# A nanobody against a Legionella sensory histidine kinase

The nanobody covers a mostly helical surface on a sensory histidine-kinase / response regulator from Legionella. Methionines and aliphatic side chains form a hydrophobic patch there, accompanied by a glutamate, a tyrosine and a polar stretch of asparagine and threonine. All structures and binding effects here are model predictions, so experiments might show something different.

The target, possibly a single domain of the protein: MENNQGKRSSDALENKPDLLNLANFPLLNEQAGLNTANSKSVLAEMLTIMVNDSLPNDLARMKEAHDLNDWESTQNIAHKIKGGAVYLGTVRLKMACQHLEHYWKSGHSELLEPLYQQVITVINDSLEAMNDWLEKHG

The starting nanobody: QVQLVESGGGLVQAGGSLRLSCAASGSTSSIDRIGWYRQAPGKERELVAAIFSIFDFIYYADSVKGRFTISRDNAKNTVYLQMNSLKPEDTAVYYCAAYIKETNEEYWGQGTQVTVSS

Computed backbone of the complex, before any changes:
């Protein structure tokens, strides 16, 4: 019974976009960030702001909105995070935020929670990747 | 496409001030970085100051911090570089440059000469 129910769930998922698999996107594409910053020194300053200020603040705001079941605010914050991710080359973070934003705008709700949890996970992984880069080059 | 026209260069004595202007036209709402580079004779071109659209982040080279201020007037599509306490070492051709992330293209003005005499 459980195996049959899991198979039906698996079959349904095979016909939907794979919004929850971001493994093929890098956490940090250095060259994309360098194209924006024009030097490693400038990129280091921009990543420092992201790591120490912008992303931690947005993470806290997103968790607060989520705790209130305010999905409109939650996805608006994801949209803001996506904007920074485009410029700095945090590609997986960009995709995580985009998937949550796009899914919410489609009017569906069943995947909002797993998409949100993916954003939280990718934020933390992205912070680690940016800190690793800064340790090597900062 | 973006076109950039610099003005405001000239000859000034050490300790003096100049204000450079960079008038931008074309697809200016797409600009992700705009700022000033300089190149002294026999030297590599270096970034002096820039405004990034992300976080309104402003960059200054260490050699100009506290002396130069970059600013923007969006109504006039113009970026300014206020240069105070000028030194002979600031003598260079100053270029305005703009970068568009979407197309990965960089646009340059023709440059304006700044000469600081002892």
């Amino acid at each position: 019974m459980e195996n049959n129910q899991g198979k039906r769930s698996s079959d349904a998922l095979e016909n939907k976009p794979d919004l929850l698999n971001l493994a093929n996107f890098p956490l940090l594409n250095e060259q994309a960030g360098l194209n924006t910053a024009n030097s490693k020194s400038v990129l280091a300053e921009m990543l420092t702001i992201m790591v120490n200020d912008s992303l931690p603040n947005d993470l806290a705001r997103m968790k607060e909105a989520h705790d209130l079941n305010d999905w409109e605010s939650t996805q608006n914050i994801a949209h803001k995070i996506k904007g920074g991710a485009v410029y700095l080359g945090t590609v997986r973070l960009k995709m995580a935020c985009q998937h949550l934003e796009h899914y919410w705008k489609s009017g569906h709700s069943e995947l909002l929670e797993p998409l949100y949890q993916q954003v939280i996970t990718v934020i933390n992984d992205s912070l680690e990747a940016m800190n690793d880069w800064l340790e090597k080059h900062g | 496409q973006v076109q950039l026209v610099e003005s405001g260069g000239g000859l000034v004595q050490a300790g003096g001030s100049l204000r450079l202007s960079c008038a931008a036209s074309g697809s200016t709402s797409s600009i992700d970085r705009i700022g000033w580079y300089r190149q002294a004779p026999g030297k590599e071109r270096e970034l002096v100051a820039a405004i990034f659209s992300i976080f309104d982040f402003i960059y200054y080279a260490d050699s100009v911090k506290g002396r130069f201020t970059i600013s923007r007037d969006n109504a006039k599509n113009t970026v300014y570089l206020q240069m105070n306490s000028l030194k002979p070492e600031d003598t260079a051709v100053y270029y305005c440059a703009a970068y568009i992330k979407e197309t990965n293209e960089e646009y340059w003005g023709q440059g304006t000469q700044v000469t600081v005499s002892s």

Numbering is sequential along each chain and follows no antibody scheme. At the start, the binder's CDR2 lies across target V42, E45, M46, I49 and M50, while CDR1 and CDR3 meet the polar stretch around target N35 and T36. All three loops reach target Y87. Each variant is made from the best design so far, the reference, and compared with it.

## 1. I54L

I54L, in CDR2, gives higher predicted affinity and becomes the reference. Leucine keeps the isoleucine's contacts with target G84, Y87 and L88 and also reaches M46, although binder K101 no longer rests on target Y87. Moving the branch point outward probably fits this hydrophobic patch better.

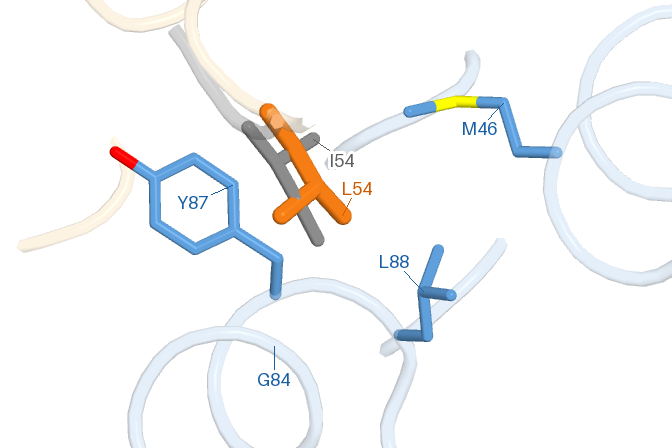
I54L, with the old side chain in gray, the new one in orange, and target M46, G84, Y87 and L88 in blue. These views use one predicted model apiece and draw its polar contacts as dashes; the description keeps to bonds found in a majority of the models.

## 2. F52L

With F52L, also in CDR2, predicted affinity is lower, so F52 stays. The ring touches target T36, A37, V42 and M46, whereas leucine keeps only T36 and M46. Binder F55 picks up target M46, apparently too little compensation in this background.

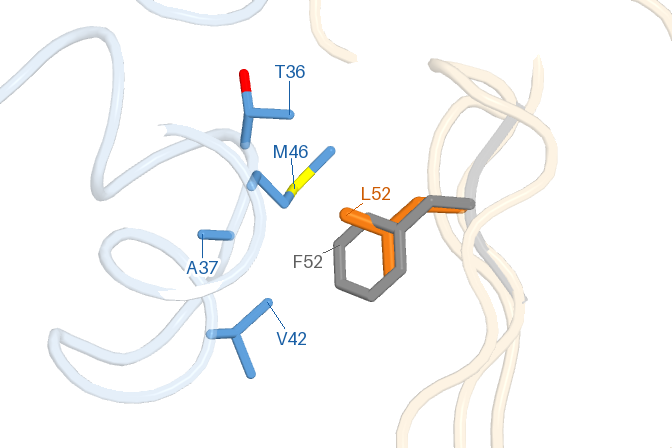
F52L beside target T36, A37, V42 and M46.

## 3. F57H and K101L

Pairing F57H in CDR2 with K101L in CDR3 raises predicted affinity, and both are carried forward. Histidine preserves the packing against target E45, M46 and I49 and adds a hydrogen bond to E45. Leucine gives up the lysine's hydrogen bond to the backbone of target A32 but lies against Y87 as well as V86. Binder F55 loses target L88. Both substitutions look chemically suitable, but this variant cannot apportion the credit.

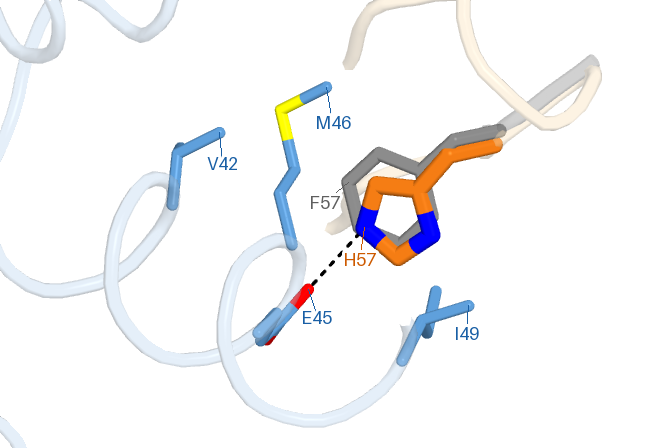
F57H with target V42, E45, M46 and I49.

## 4. R33I and L54K

R33I in CDR1 together with L54K in CDR2 makes predicted affinity far lower, and neither is kept. The variant cannot be placed reliably on the target, so only the old contacts offer clues. Isoleucine cannot reproduce the arginine's hydrogen bonds to the backbone of target N35 and T36, and lysine would bring a charge among M46, Y87 and L88. Either could be responsible.

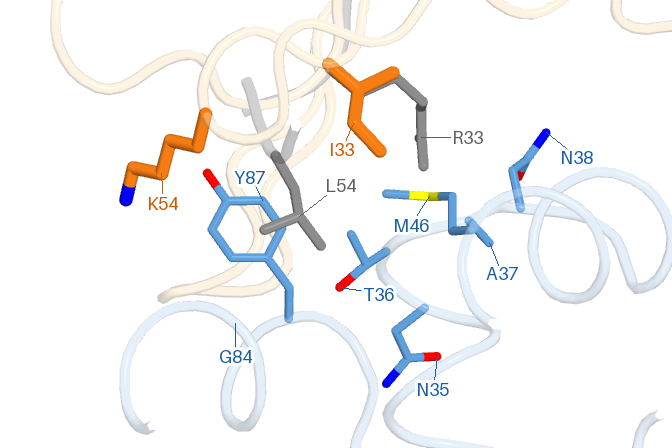
R33I and L54K laid onto the reference pose, near target N35, T36, N38, M46 and Y87.

## 5. Y99F

Y99F, in CDR3, leaves predicted affinity about the same, and the reference retains tyrosine. Both rings sit against target N35 and T36, which suggests that the hydroxyl contributes little here.

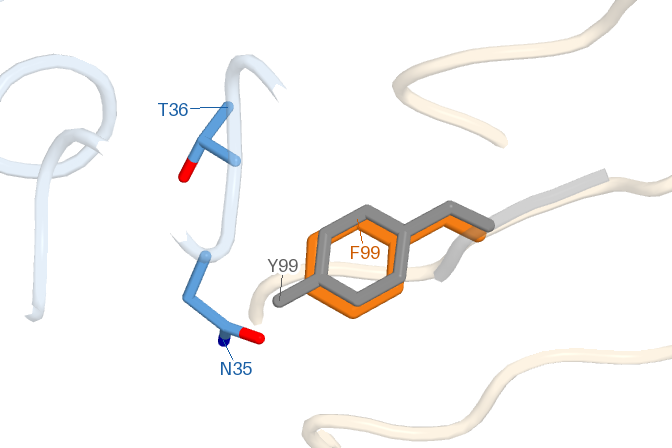
Y99F next to target N35 and T36.

## 6. F52L

On the reference that now carries H57 and L101, F52L gives higher predicted affinity and is adopted. Leucine holds target V42 and M46 while releasing A37. Meanwhile binder L54 gains target G84, and binder F55 gains target M46.

The same mutation is unfavorable in variant 2, where it loses target V42. The intervening mutations may let CDR2 settle differently around the smaller side chain, so a rejected mutation can deserve another look once its surroundings change.

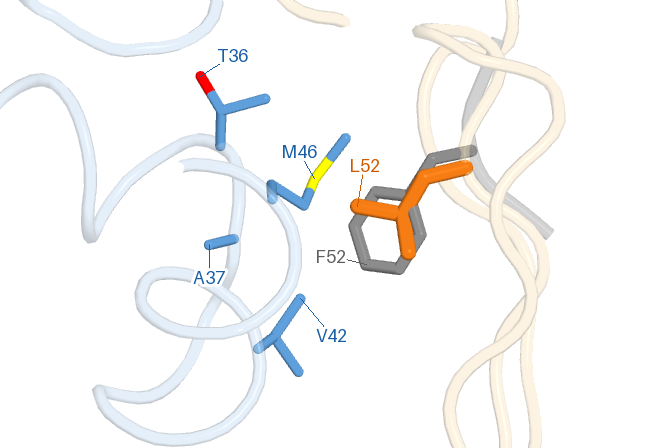
F52L among target T36, A37, V42 and M46.

## 7. H57F

Predicted affinity is far lower after the CDR2 reversion H57F, so histidine stays. Phenylalanine still covers target E45, M46 and I49, and even adds V42, but cannot hydrogen-bond to E45. Binder L52 also loses target V42, and binder Y59 loses target S41 and E45. This isolates the value of H57 in the current background, where its polar ring plausibly both satisfies the glutamate and positions its neighbors.

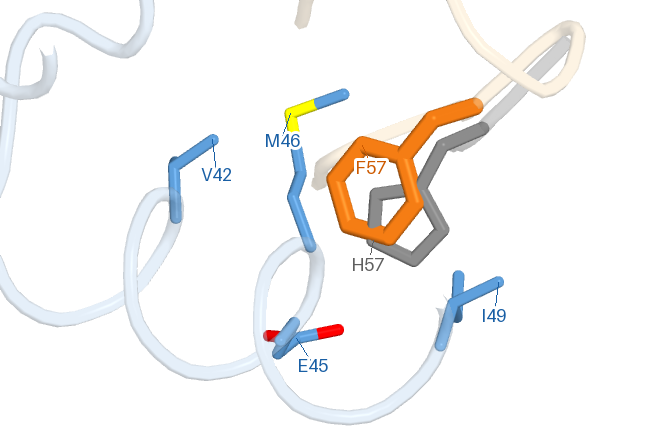
H57F alongside target V42, E45, M46 and I49.

## 8. Y59Q

Y59Q, in CDR2, sharply lowers predicted affinity and is discarded. Tyrosine spans target S41, V42 and E45, while glutamine reaches only V42. The losses spread: binder Y37 stops packing against target N38, binder L52 leaves target V42, and binder S53 loses its hydrogen bond to target Y87. The broad ring may brace the loop against the helix in a way a flexible amide cannot.

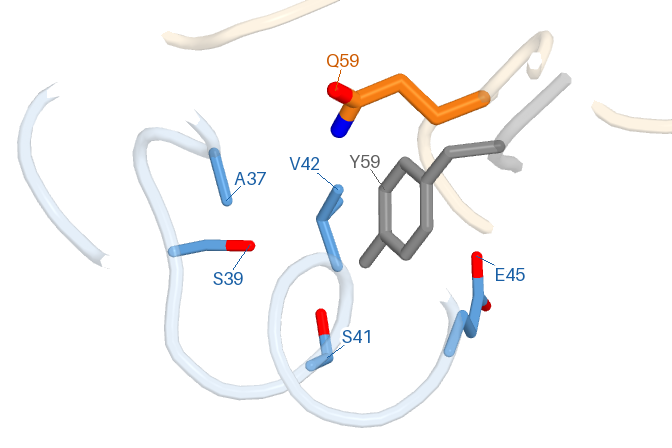
Y59Q with target A37, S39, S41, V42 and E45.

## 9. S53A and Y99F

Combining S53A in CDR2 with Y99F in CDR3 gives far lower predicted affinity, and the reference stands. No trustworthy pose emerges. Alanine cannot make the serine's hydrogen bond to target Y87, and Y99F alone is neutral in variant 5, so suspicion falls on S53A. That earlier comparison predates L52, however, and the cause could also be the combination.

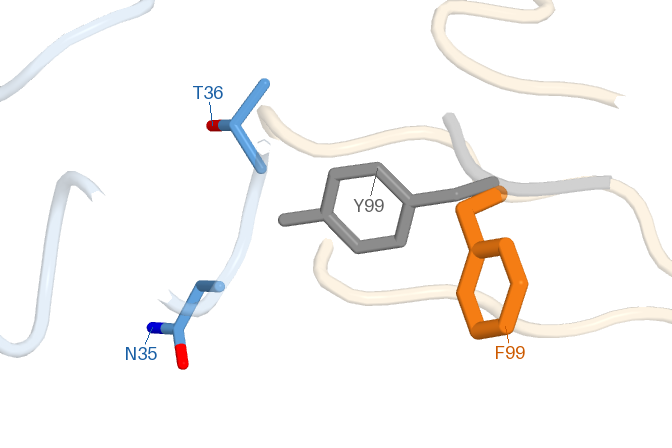
Y99F laid onto the reference pose, beside target N35 and T36.

## 10. S53K

S53K, in CDR2, makes little difference to predicted affinity, and serine is retained. Lysine only grazes target Y87, and the hydrogen bond disappears. That bond therefore seems dispensable, and its loss alone is a poor explanation for variant 9.

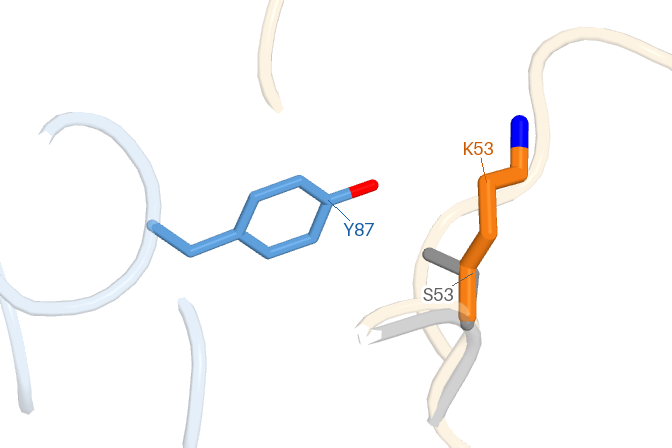
S53K near target Y87.

## 11. I58E

Predicted affinity holds roughly level with I58E in CDR2, which is not adopted. Either side chain makes only glancing contact with target E45, which may be why a negative charge is tolerated. A salt bridge appears between binder K65 and target E45, without evident net benefit.

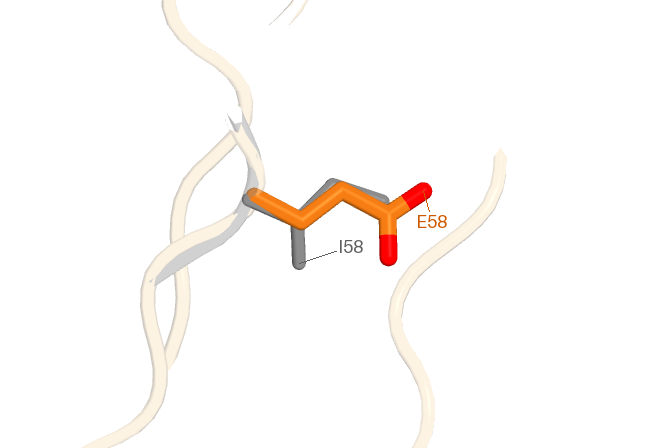
I58E, with no target residue close enough to be drawn.

## 12. L52R

The CDR2 mutation L52R brings a large drop in predicted affinity, so leucine remains. Arginine hydrogen-bonds to the backbone of target T36 and A37 and touches A37 and M46, but abandons V42. Binder R33 and Y37 both stop packing against target N38, and binder H57 loses target I49. Accommodating a long, charged side chain appears to cost more than the new hydrogen bonds return.

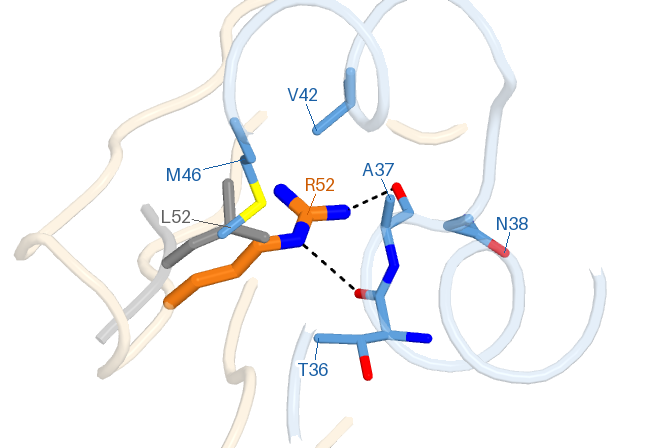
L52R amid target T36, A37, N38, V42 and M46.

## 13. L101N

With L101N in CDR3, predicted affinity is much lower, and the mutation is dropped. Asparagine trades the leucine's packing against target V86 and Y87 for a hydrogen bond to T36. Here too, a new polar contact seems a poor substitute for hydrophobic coverage.

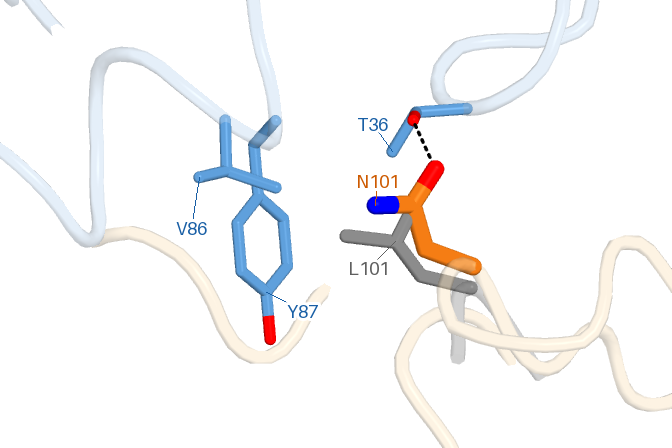
L101N with target T36, V86 and Y87.

## 14. N104S

N104S, in CDR3, leaves predicted affinity essentially unchanged and is not carried forward. Asparagine only brushes target N35 and serine makes no lasting contact, as befits a peripheral position. Binder L52 gains target Y87 while binder S53 loses its hydrogen bond to it, again suggesting that this bond is optional.

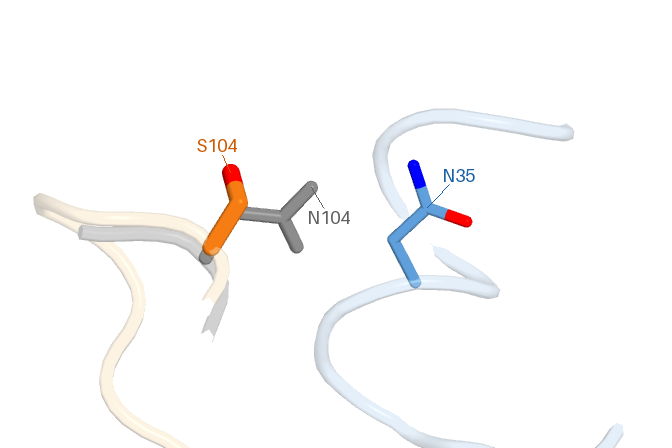
N104S near target N35.

## 15. Y99H

Y99H, in CDR3, lowers predicted affinity steeply, so tyrosine stays. Histidine scarcely reaches target N35 and T36, against which both tyrosine and phenylalanine pack. Although these target residues are polar, they seem to favor a larger, less polar ring.

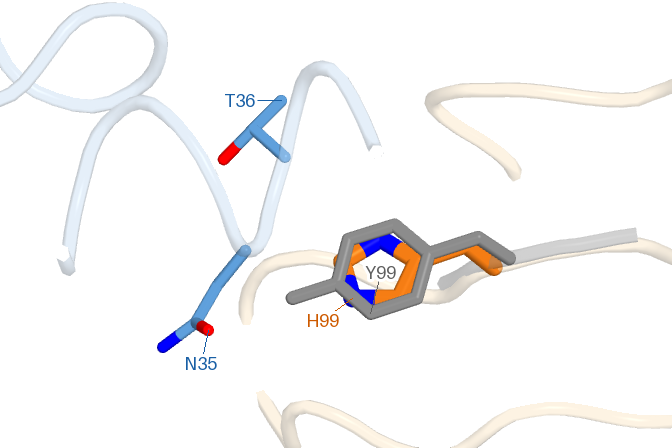
Y99H beside target N35 and T36.

## 16. F55L and Y99I

F55L in CDR2 plus Y99I in CDR3 yields far lower predicted affinity, and both are rejected. The variant has no dependable placement on the target. In the reference, binder F55 covers target M46, I49, M50 and S54, and binder Y99 covers target N35 and T36. Smaller aliphatic side chains may fail to span these surfaces, but their effects cannot be separated.

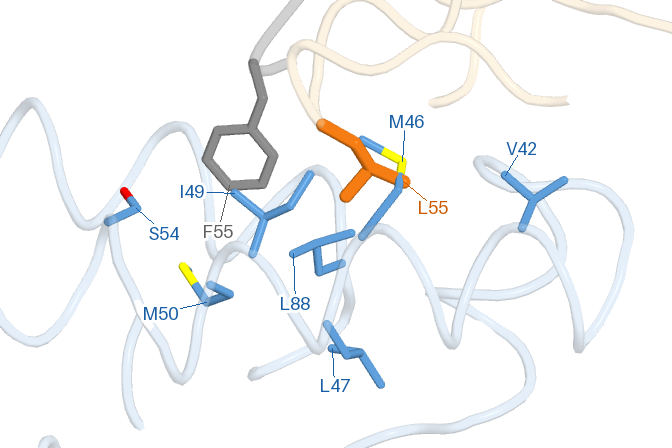
F55L laid onto the reference pose, with target residues including M46, I49, M50 and S54.

## The final design

The best design is variant 6, which carries F52L, I54L, F57H and K101L. Its predicted affinity is far higher than the starting nanobody's, and its interface is modelled with confidence.

The final sequence: QVQLVESGGGLVQAGGSLRLSCAASGSTSSIDRIGWYRQAPGKERELVAAILSLFDHIYYADSVKGRFTISRDNAKNTVYLQMNSLKPEDTAVYYCAAYILETNEEYWGQGTQVTVSS

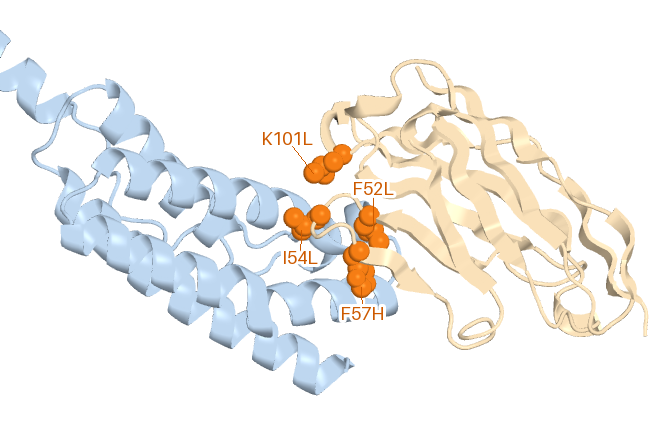
The whole final complex, with the target in pale blue, the binder in pale orange and the side chains that differ from the start as orange spheres.

## What this target wants from a binder

The predictions favor a closely fitted hydrophobic CDR2 around target M46, made of binder L54, F55 and L52, with the last preferred only once H57 and L101 are present. At binder position 57 they favor histidine, which packs while hydrogen-bonding to target E45, and at 59 a tyrosine lying along the helix. In CDR3 they favor tyrosine or phenylalanine at 99, against target N35 and T36, and leucine at 101, against target V86 and Y87.

Binder D32, R33 and framework Y37 supply hydrogen bonds to target Y87, the N35 and T36 backbone, and N38 respectively, although, like F55, none is mutated alone. Binder positions 58 and 104 look permissive, and 53 accepts lysine, while alanine there remains suspect.

The predictions argue against arginine at binder position 52, possibly lysine at 54, and smaller polar replacements at 59, 99 and 101. On this surface, they favor a new hydrogen bond when the surrounding packing survives, and disfavor one gained at its expense.